# Supplementary Note: Residue Swaps in a Nanobody Against a Sphingobium Toxin

The target is a toxin from an unclassified *Sphingobium*.

Target sequence: MRQIVLRPQAQDDIDKIWDYSAEQWDMDQADAYVGDIRAAIRFIATSPFIGTDCAHLARGLRKLNSGSHAIFYLHGNERIDIVRILHQRADHLNYLE

Starting nanobody, numbered sequentially along the chain: EVQLQASGGGLVQAGGSLRLSCAASGRTIRSGAVAWFRQAPGKEREFVTAIFIFLEETSYTDSVKGRFTISRDNAKNTVYLEMNSLKPEDTAVYYCATRRRLTLLNPRRPEDYDYWGQGTQVTVSS

The predicted pose of the binder on its target:
Amino acid sequence: MRQIVLRPQAQDDIDKIWDYSAEQWDMDQADAYVGDIRAAIRFIATSPFIGTDCAHLARGLRKLNSGSHAIFYLHGNERIDIVRILHQRADHLNYLE
Amino acid sequence: EVQLQASGGGLVQAGGSLRLSCAASGRTIRSGAVAWFRQAPGKEREFVTAIFIFLEETSYTDSVKGRFTISRDNAKNTVYLEMNSLKPEDTAVYYCATRRRLTLLNPRRPEDYDYWGQGTQVTVSS
Repeated sequence: MRQIVLRPQAQDDIDKIWDYSAEQWDMDQADAYVGDIRAAIRFIATSPFIGTDCAHLARGLRKLNSGSHAIFYLHGNERIDIVRILHQRADHLNYLE
Repeated sequence: EVQLQASGGGLVQAGGSLRLSCAASGRTIRSGAVAWFRQAPGKEREFVTAIFIFLEETSYTDSVKGRFTISRDNAKNTVYLEMNSLKPEDTAVYYCATRRRLTLLNPRRPEDYDYWGQGTQVTVSS
């Protein structure tokens, strides 16, 4: 399994997703939703080609959906970088710099 | 801003157990790391264990592996350190600390932690 590296913006995305989910539902459901994202990230670390090629947004970028969010990542031989975790209906080009 | 409160220390005989608590107030810790460090008299503060909150991964210094367990209760925004099979060399002031950013992946450096709790004394008699 490759080492998982969360970029700072992805950490911020996780915090915002949890806060929103807890406000909309409750803390237990927010934990479960974010837990599904965690599981998807672990799956990426095992099988990094499972996600969809997103080269149209940035070179080497891939995404994997979890719930209402898309996990954007880059991968190498020894690690994966989680770049952003964005809502599926957002304009992803504006958030991927 | 996070305020940390460490508690649960005390006097215990060798072979005994204690559970330390690190309760956070202010911002909830969701994606950073929480660690325990300890400092014995006349020694430098040393790393004991850490938990990466989002990934739920743990790290332990070799001398405590198999005896200590770090865990988290999300509902209470609290991290626990369960200490079993305690030895006199575990005697120290135990500090909990937190860091937000994980850019540097090494959890063991005290200088990388942003917020520190007050220490709690653990004394293990022989």

Every structure and every binding outcome described here was computed by a model; none was measured.

## The CDR3 arginine facing the acidic helix

The first candidate carried methionine in place of Arg100, in the binder's CDR3. It came out behind the starting design, its parent, in the prediction. Arg100 had formed salt bridges with the target's Asp12 and Asp15, while its backbone hydrogen-bonded to the target's Gln11. Met100 kept only the backbone bond. Methionine has no charge to offer two acidic residues, which probably explains the drop. The parent stayed unchanged.

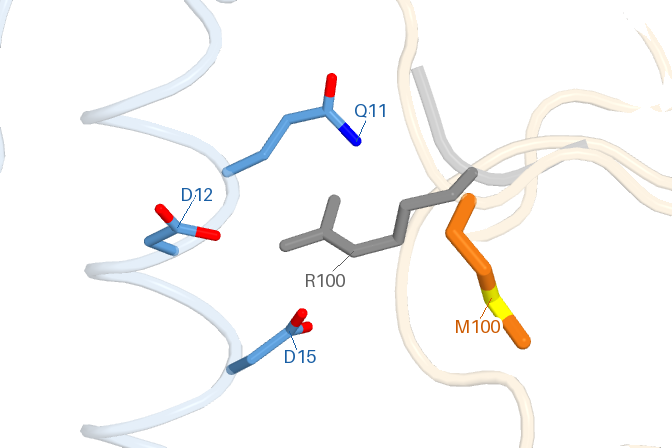
Methionine in place of Arg100, with the old side chain in gray, the new one in orange and the target's Gln11, Asp12 and Asp15 in blue. Throughout, dashed lines are the polar contacts of just the one model drawn; the description keeps to bonds found in a majority of the models.

## The CDR2 tip and the hydrophobic pocket

The next candidate had tryptophan in place of Phe54, in the binder's CDR2. Computed binding went down sharply. In the parent, Phe54 sat among the target's Leu6, Ile14, Val34, Ile37, Arg38 and Ile41, and its backbone hydrogen-bonded to Arg38. With Trp54 the model settled on no reliable placement, so there are no new contacts to compare. The larger ring system may simply have been too big for this pocket. The starting design remained the parent.

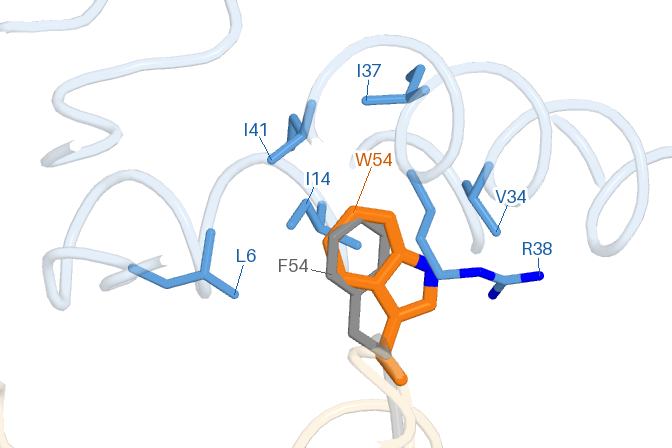
Tryptophan in place of Phe54, shown with the target's Leu6, Ile14, Val34, Ile37, Arg38 and Ile41.

At the same position, another candidate tried tyrosine in place of Phe54. This swap, too, was predicted to be very harmful. Tyrosine keeps the aromatic ring and adds a hydroxyl group, yet again no trustworthy placement emerged. A plausible reason is that the added polar group was unwelcome among so many hydrophobic side chains. The parent was kept.

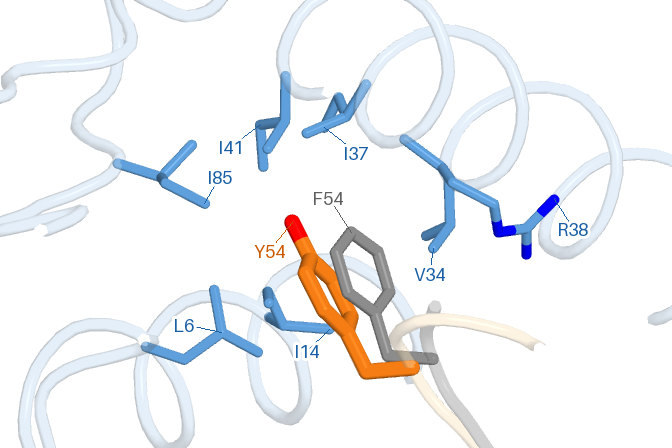
Tyrosine in place of Phe54, laid onto the earlier design's pose, near the target's Leu6, Ile14, Val34, Ile37, Arg38 and Ile41.

One residue along, a candidate placed aspartate in place of Leu55. It scored far below the parent. Leu55 had rested against the target's Ile4, with its backbone hydrogen-bonded to Arg42. The model could not place the aspartate version with confidence. A negative charge is a poor partner for isoleucine, and that mismatch may have outweighed any attraction to nearby arginines. The swap was dropped.

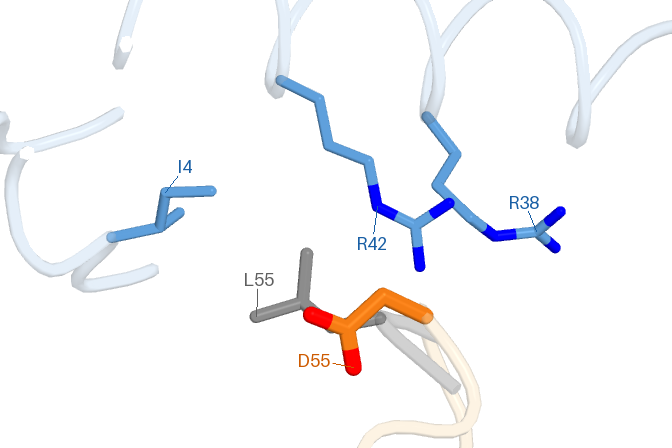
Aspartate in place of Leu55, laid onto the earlier design's pose, with the target's Ile4, Arg38 and Arg42.

## The CDR1 residue beside Gln11

Attention then moved to the binder's CDR1, with threonine in place of Ser31. This candidate came out ahead in the prediction by a plain margin and became the new parent. Ser31 had touched the target's Gln11, bonded to it through the backbone, and hydrogen-bonded to Asp15. Thr31 gave up the Asp15 bond but added a second hydrogen bond to Gln11 and reached Ile14. Threonine's extra methyl group probably helped by meeting that isoleucine.

Other contacts moved as well. The binder's Glu56 gained a salt bridge with the target's Arg42, Leu102 reached Leu6 and Thr103 reached Val5, while Arg101 lost its contact with Pro8 and its salt bridge with Asp12. Leu102 also lost its backbone bond to Gln11.

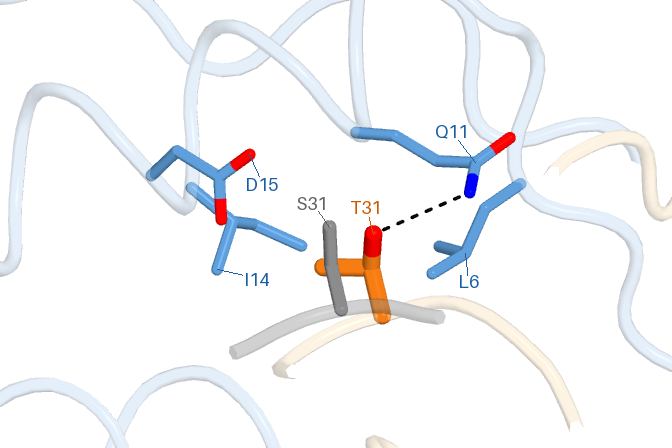
Threonine in place of Ser31, with the target's Leu6, Gln11, Ile14 and Asp15.

## The CDR3 stretch over Val5, Leu6 and Gln11

On the Thr31 parent, a candidate carried tryptophan in place of Thr103, in CDR3. It was predicted to be much worse. Thr103 had lain against the target's Val5; Trp103 lay against Pro8 instead. The Glu56 salt bridge with Arg42 and the contact between the binder's Arg100 and Gln11 also disappeared. The spot beside Val5 may be too cramped for so large a side chain. The parent held.

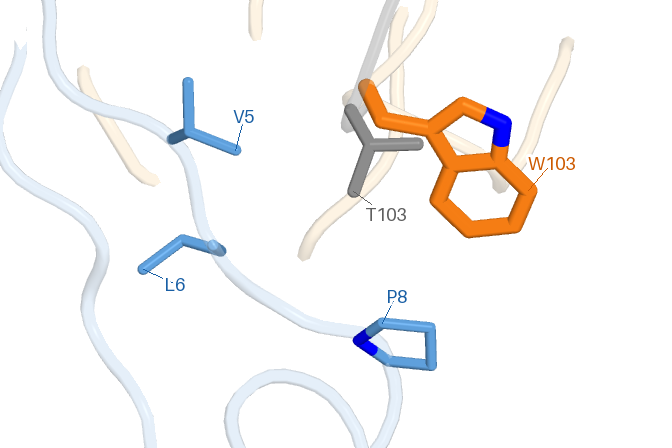
Tryptophan in place of Thr103 on the Thr31 parent, with the target's Val5, Leu6 and Pro8.

Next door, tyrosine was tried in place of Leu102. Computed binding fell a long way. The contacts hardly foretell this: Tyr102 still met the target's Leu6 and Gln11, and its backbone gained a hydrogen bond to Gln11. Only Arg100's packing against Gln11 was lost. The larger, more polar side chain may have fitted less well, but the contacts do not settle the matter. Leu102 was retained.

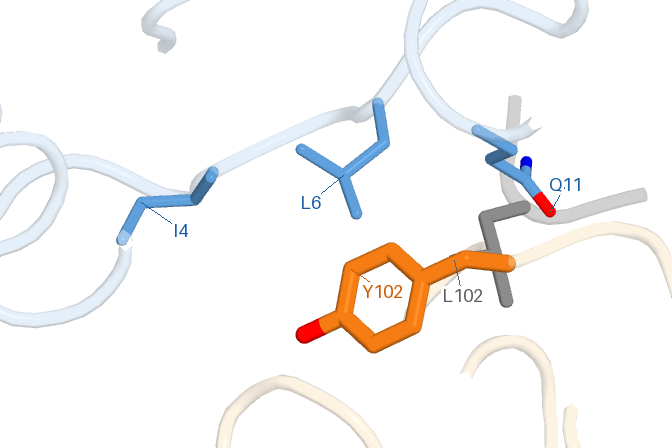
Tyrosine in place of Leu102, with the target's Ile4, Leu6 and Gln11.

The same residue was then changed to methionine in place of Leu102. This candidate scored clearly above the parent and replaced it, so Met102 joined Thr31. The listed contacts, with the target's Leu6 and Gln11, were the same before and after. Both side chains are hydrophobic and similar in size, and nothing in the contacts shows why methionine was favored.

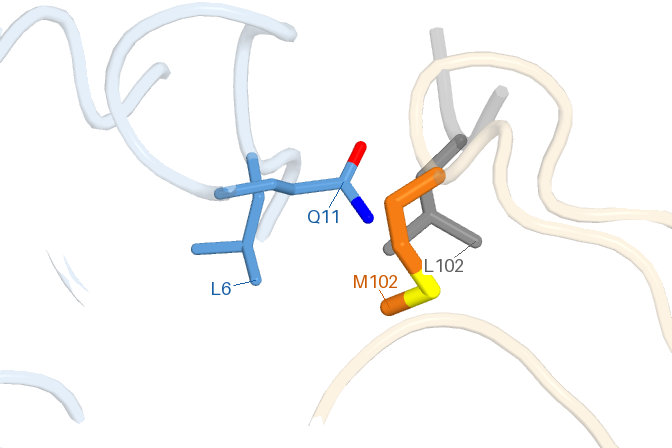
Methionine in place of Leu102, with the target's Leu6 and Gln11.

## The CDR1 arginine near Trp18

Back in CDR1, isoleucine was tested in place of Arg30. The candidate came out behind the parent. Arg30 had lain against the target's Trp18, whereas Ile30 met Asp31 and Gly35 in a shifted pose. That shift cost Thr31 its side-chain bond to Gln11 and broke the contacts between the binder's Glu56 and the target's Arg38, including a salt bridge. Losing this charge pairing probably contributed to the result. Arg30 stayed.

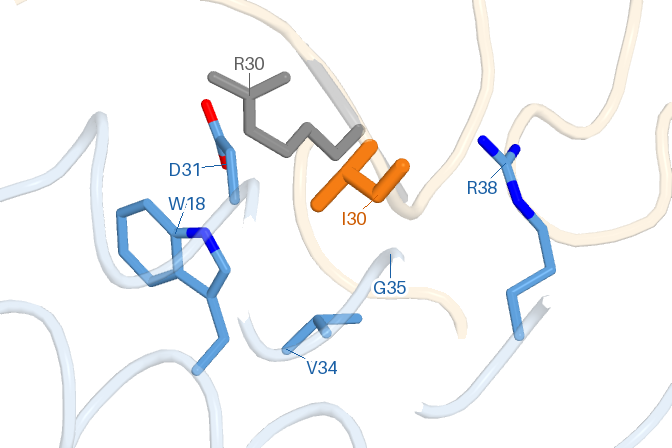
Isoleucine in place of Arg30, with the old binder laid onto the new pose and the target's Trp18, Asp31, Val34, Gly35 and Arg38 drawn.

## Position 103 beside Met102

With Met102 now in the parent, tryptophan was again placed at 103 in place of Thr103. It was still predicted to be strongly harmful. As before, the side chain exchanged Val5 for Pro8 on the target. The new neighbor had not made room for it, which fits the idea that bulk is the difficulty. The parent was unchanged.

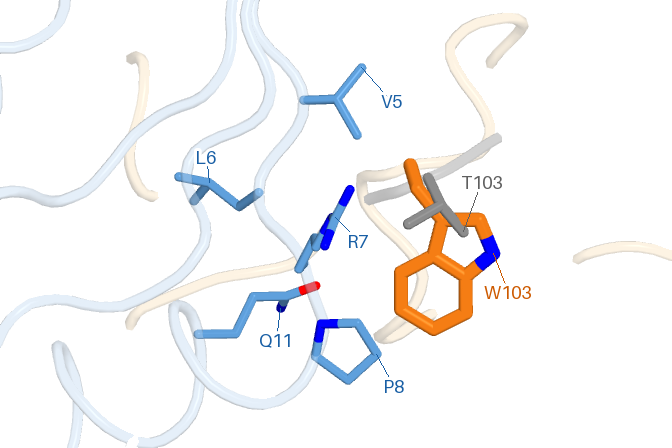
Tryptophan in place of Thr103 on the parent with Thr31 and Met102, near the target's Val5, Leu6, Arg7, Pro8 and Gln11.

## The CDR2 pocket with a polar side chain

Asparagine in place of Phe54 gave another candidate at the CDR2 tip. It scored below the parent. Phe54's whole set of pocket contacts vanished, and Asn54 instead hydrogen-bonded to the target's Asp31 in a different pose. A small polar side chain has little to offer a hydrophobic pocket, so one hydrogen bond was probably poor compensation. Phe54 was kept.

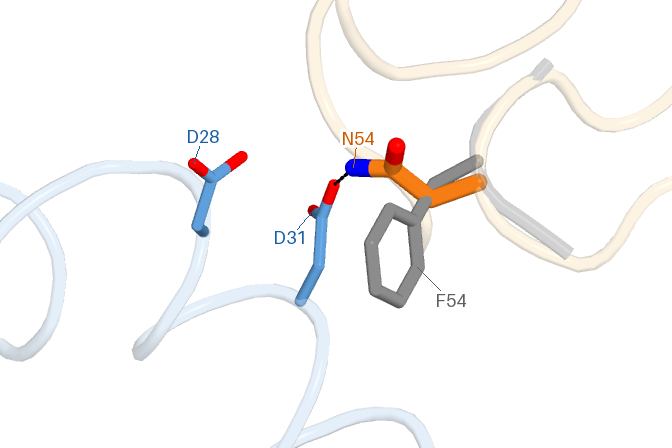
Asparagine in place of Phe54, with the old binder laid onto the new pose and the target's Asp28 and Asp31 drawn.

## A CDR1 position away from the target

A further candidate had isoleucine in place of Ala33, in CDR1. Computed binding went up plainly, and the swap was carried forward alongside Thr31 and Met102. Neither Ala33 nor Ile33 made a steady contact with the target, so the contacts offer no explanation. An indirect effect, such as better packing within the binder, is possible but was not shown.

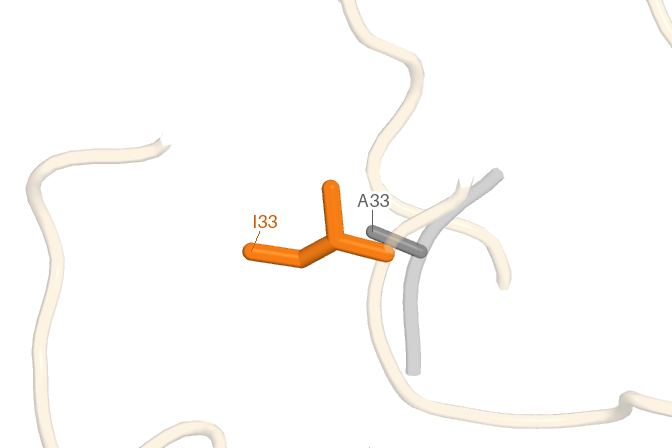
Isoleucine in place of Ala33, where no target residue is close enough to be drawn.

## CDR3 on the Ile33 parent

Tryptophan in place of Thr103 was now examined on the parent containing Ile33. The prediction once more put it far behind. The side chain again left the target's Val5 for Pro8, consistent with a poor fit for something this large. Thr103 remained.

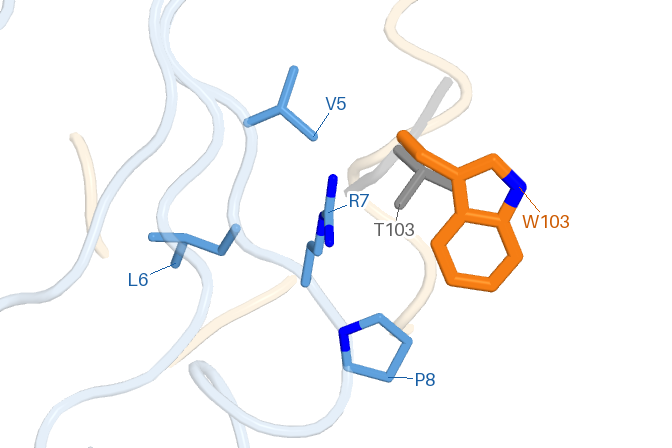
Tryptophan in place of Thr103 on the parent with Thr31, Ile33 and Met102, near the target's Val5, Leu6, Arg7 and Pro8.

Two positions earlier, tyrosine was set in place of Arg101. This candidate was predicted to be harmful, though not drastically so. Arg101 had made only glancing contact with the target's Gln11, while Tyr101 met Pro8 and Gln11 and hydrogen-bonded to Asp12. Its neighbors paid for this: Arg100 and Met102 stopped packing against Gln11, and Thr103 left Val5, although Met102 gained a backbone bond to Gln11. Those losses may have outweighed the gains. The parent stood.

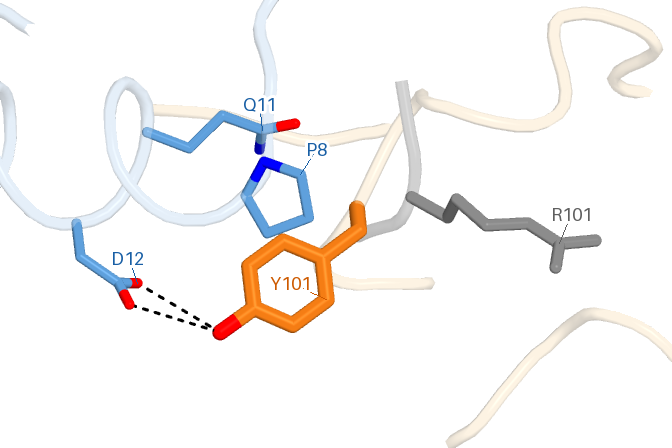
Tyrosine in place of Arg101, with the target's Pro8, Gln11 and Asp12.

Tyrosine was also tried in place of Thr103. It came out behind the parent in the prediction. Tyr103 only grazed the target's Val5 and Arg79, while the binder's Thr31 picked up a contact with Leu6. As with tryptophan, the side chain was probably too large to settle against Val5. Thr103 was retained.

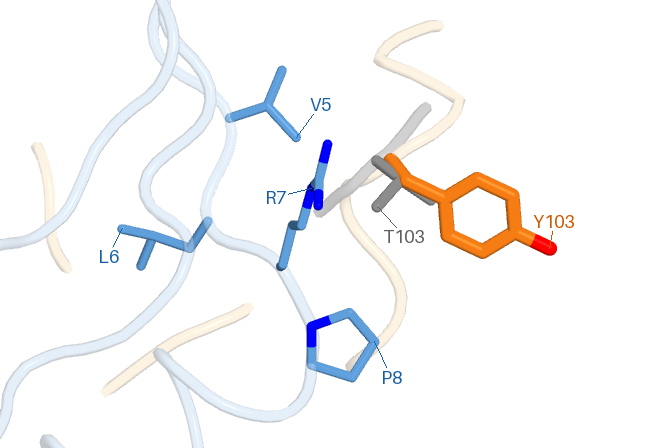
Tyrosine in place of Thr103, with the target's Val5, Leu6, Arg7 and Pro8.

## The CDR2 pocket with an aliphatic side chain

Leucine in place of Phe54 kept the CDR2 tip hydrophobic but removed its ring. The candidate scored far below the parent. Leu54 retained Leu6, Ile14 and the backbone bond to Arg38, but no longer packed against Val34, Ile37, Arg38 or Ile41. New contacts elsewhere, a salt bridge from the binder's Arg30 to Asp31 and packing of Leu55 on Ile41, did not rescue it. The smaller side chain probably left the pocket underfilled. The parent was kept.

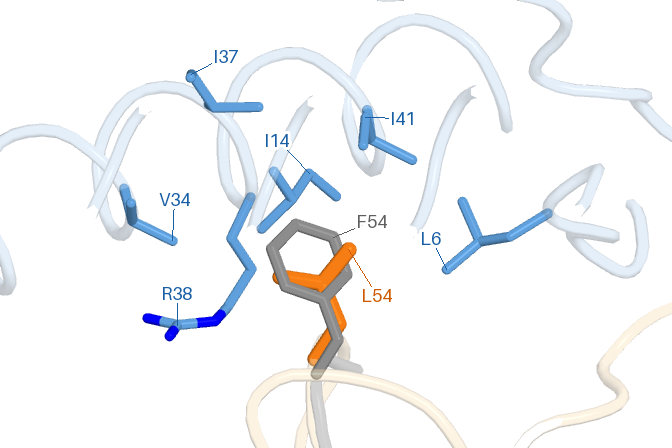
Leucine in place of Phe54, with the target's Leu6, Ile14, Val34, Ile37, Arg38 and Ile41.

## The resulting design

The overall best design therefore carried threonine at 31, isoleucine at 33 and methionine at 102. It was predicted to bind far better than the starting nanobody, with a confidently modelled interface.

Best design: EVQLQASGGGLVQAGGSLRLSCAASGRTIRTGIVAWFRQAPGKEREFVTAIFIFLEETSYTDSVKGRFTISRDNAKNTVYLEMNSLKPEDTAVYYCATRRRMTLLNPRRPEDYDYWGQGTQVTVSS

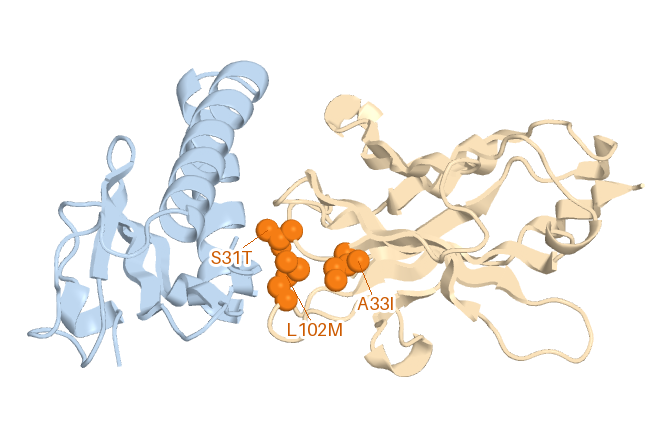
The whole complex, target in pale blue and binder in pale orange, with the side chains that differ from the start as orange spheres.

## What this target wants from a binder

The predictions favored phenylalanine at binder position 54, filling the pocket formed by Leu6, Ile14, Val34, Ile37, Arg38 and Ile41. Tryptophan, tyrosine, asparagine and leucine all fell short there, so both size and polarity appear to matter. Beside it, hydrophobic Leu55 was preferred to aspartate against Ile4.

Toward the acidic Asp12 and Asp15, a positive charge at 100 was favored over methionine. Arginine was also preferred at 30 over isoleucine, and at 101 over tyrosine, though the contacts at 101 were sparse. Glu56 paired with Arg38 in the best model, but it was never varied.

Threonine suited position 31, near Gln11 and Ile14. Position 102 favored methionine over leucine, and tyrosine did badly there. At 103, small threonine was preferred beside Val5, and large aromatic side chains are best avoided. Isoleucine at 33 was favored for reasons the contacts do not reveal.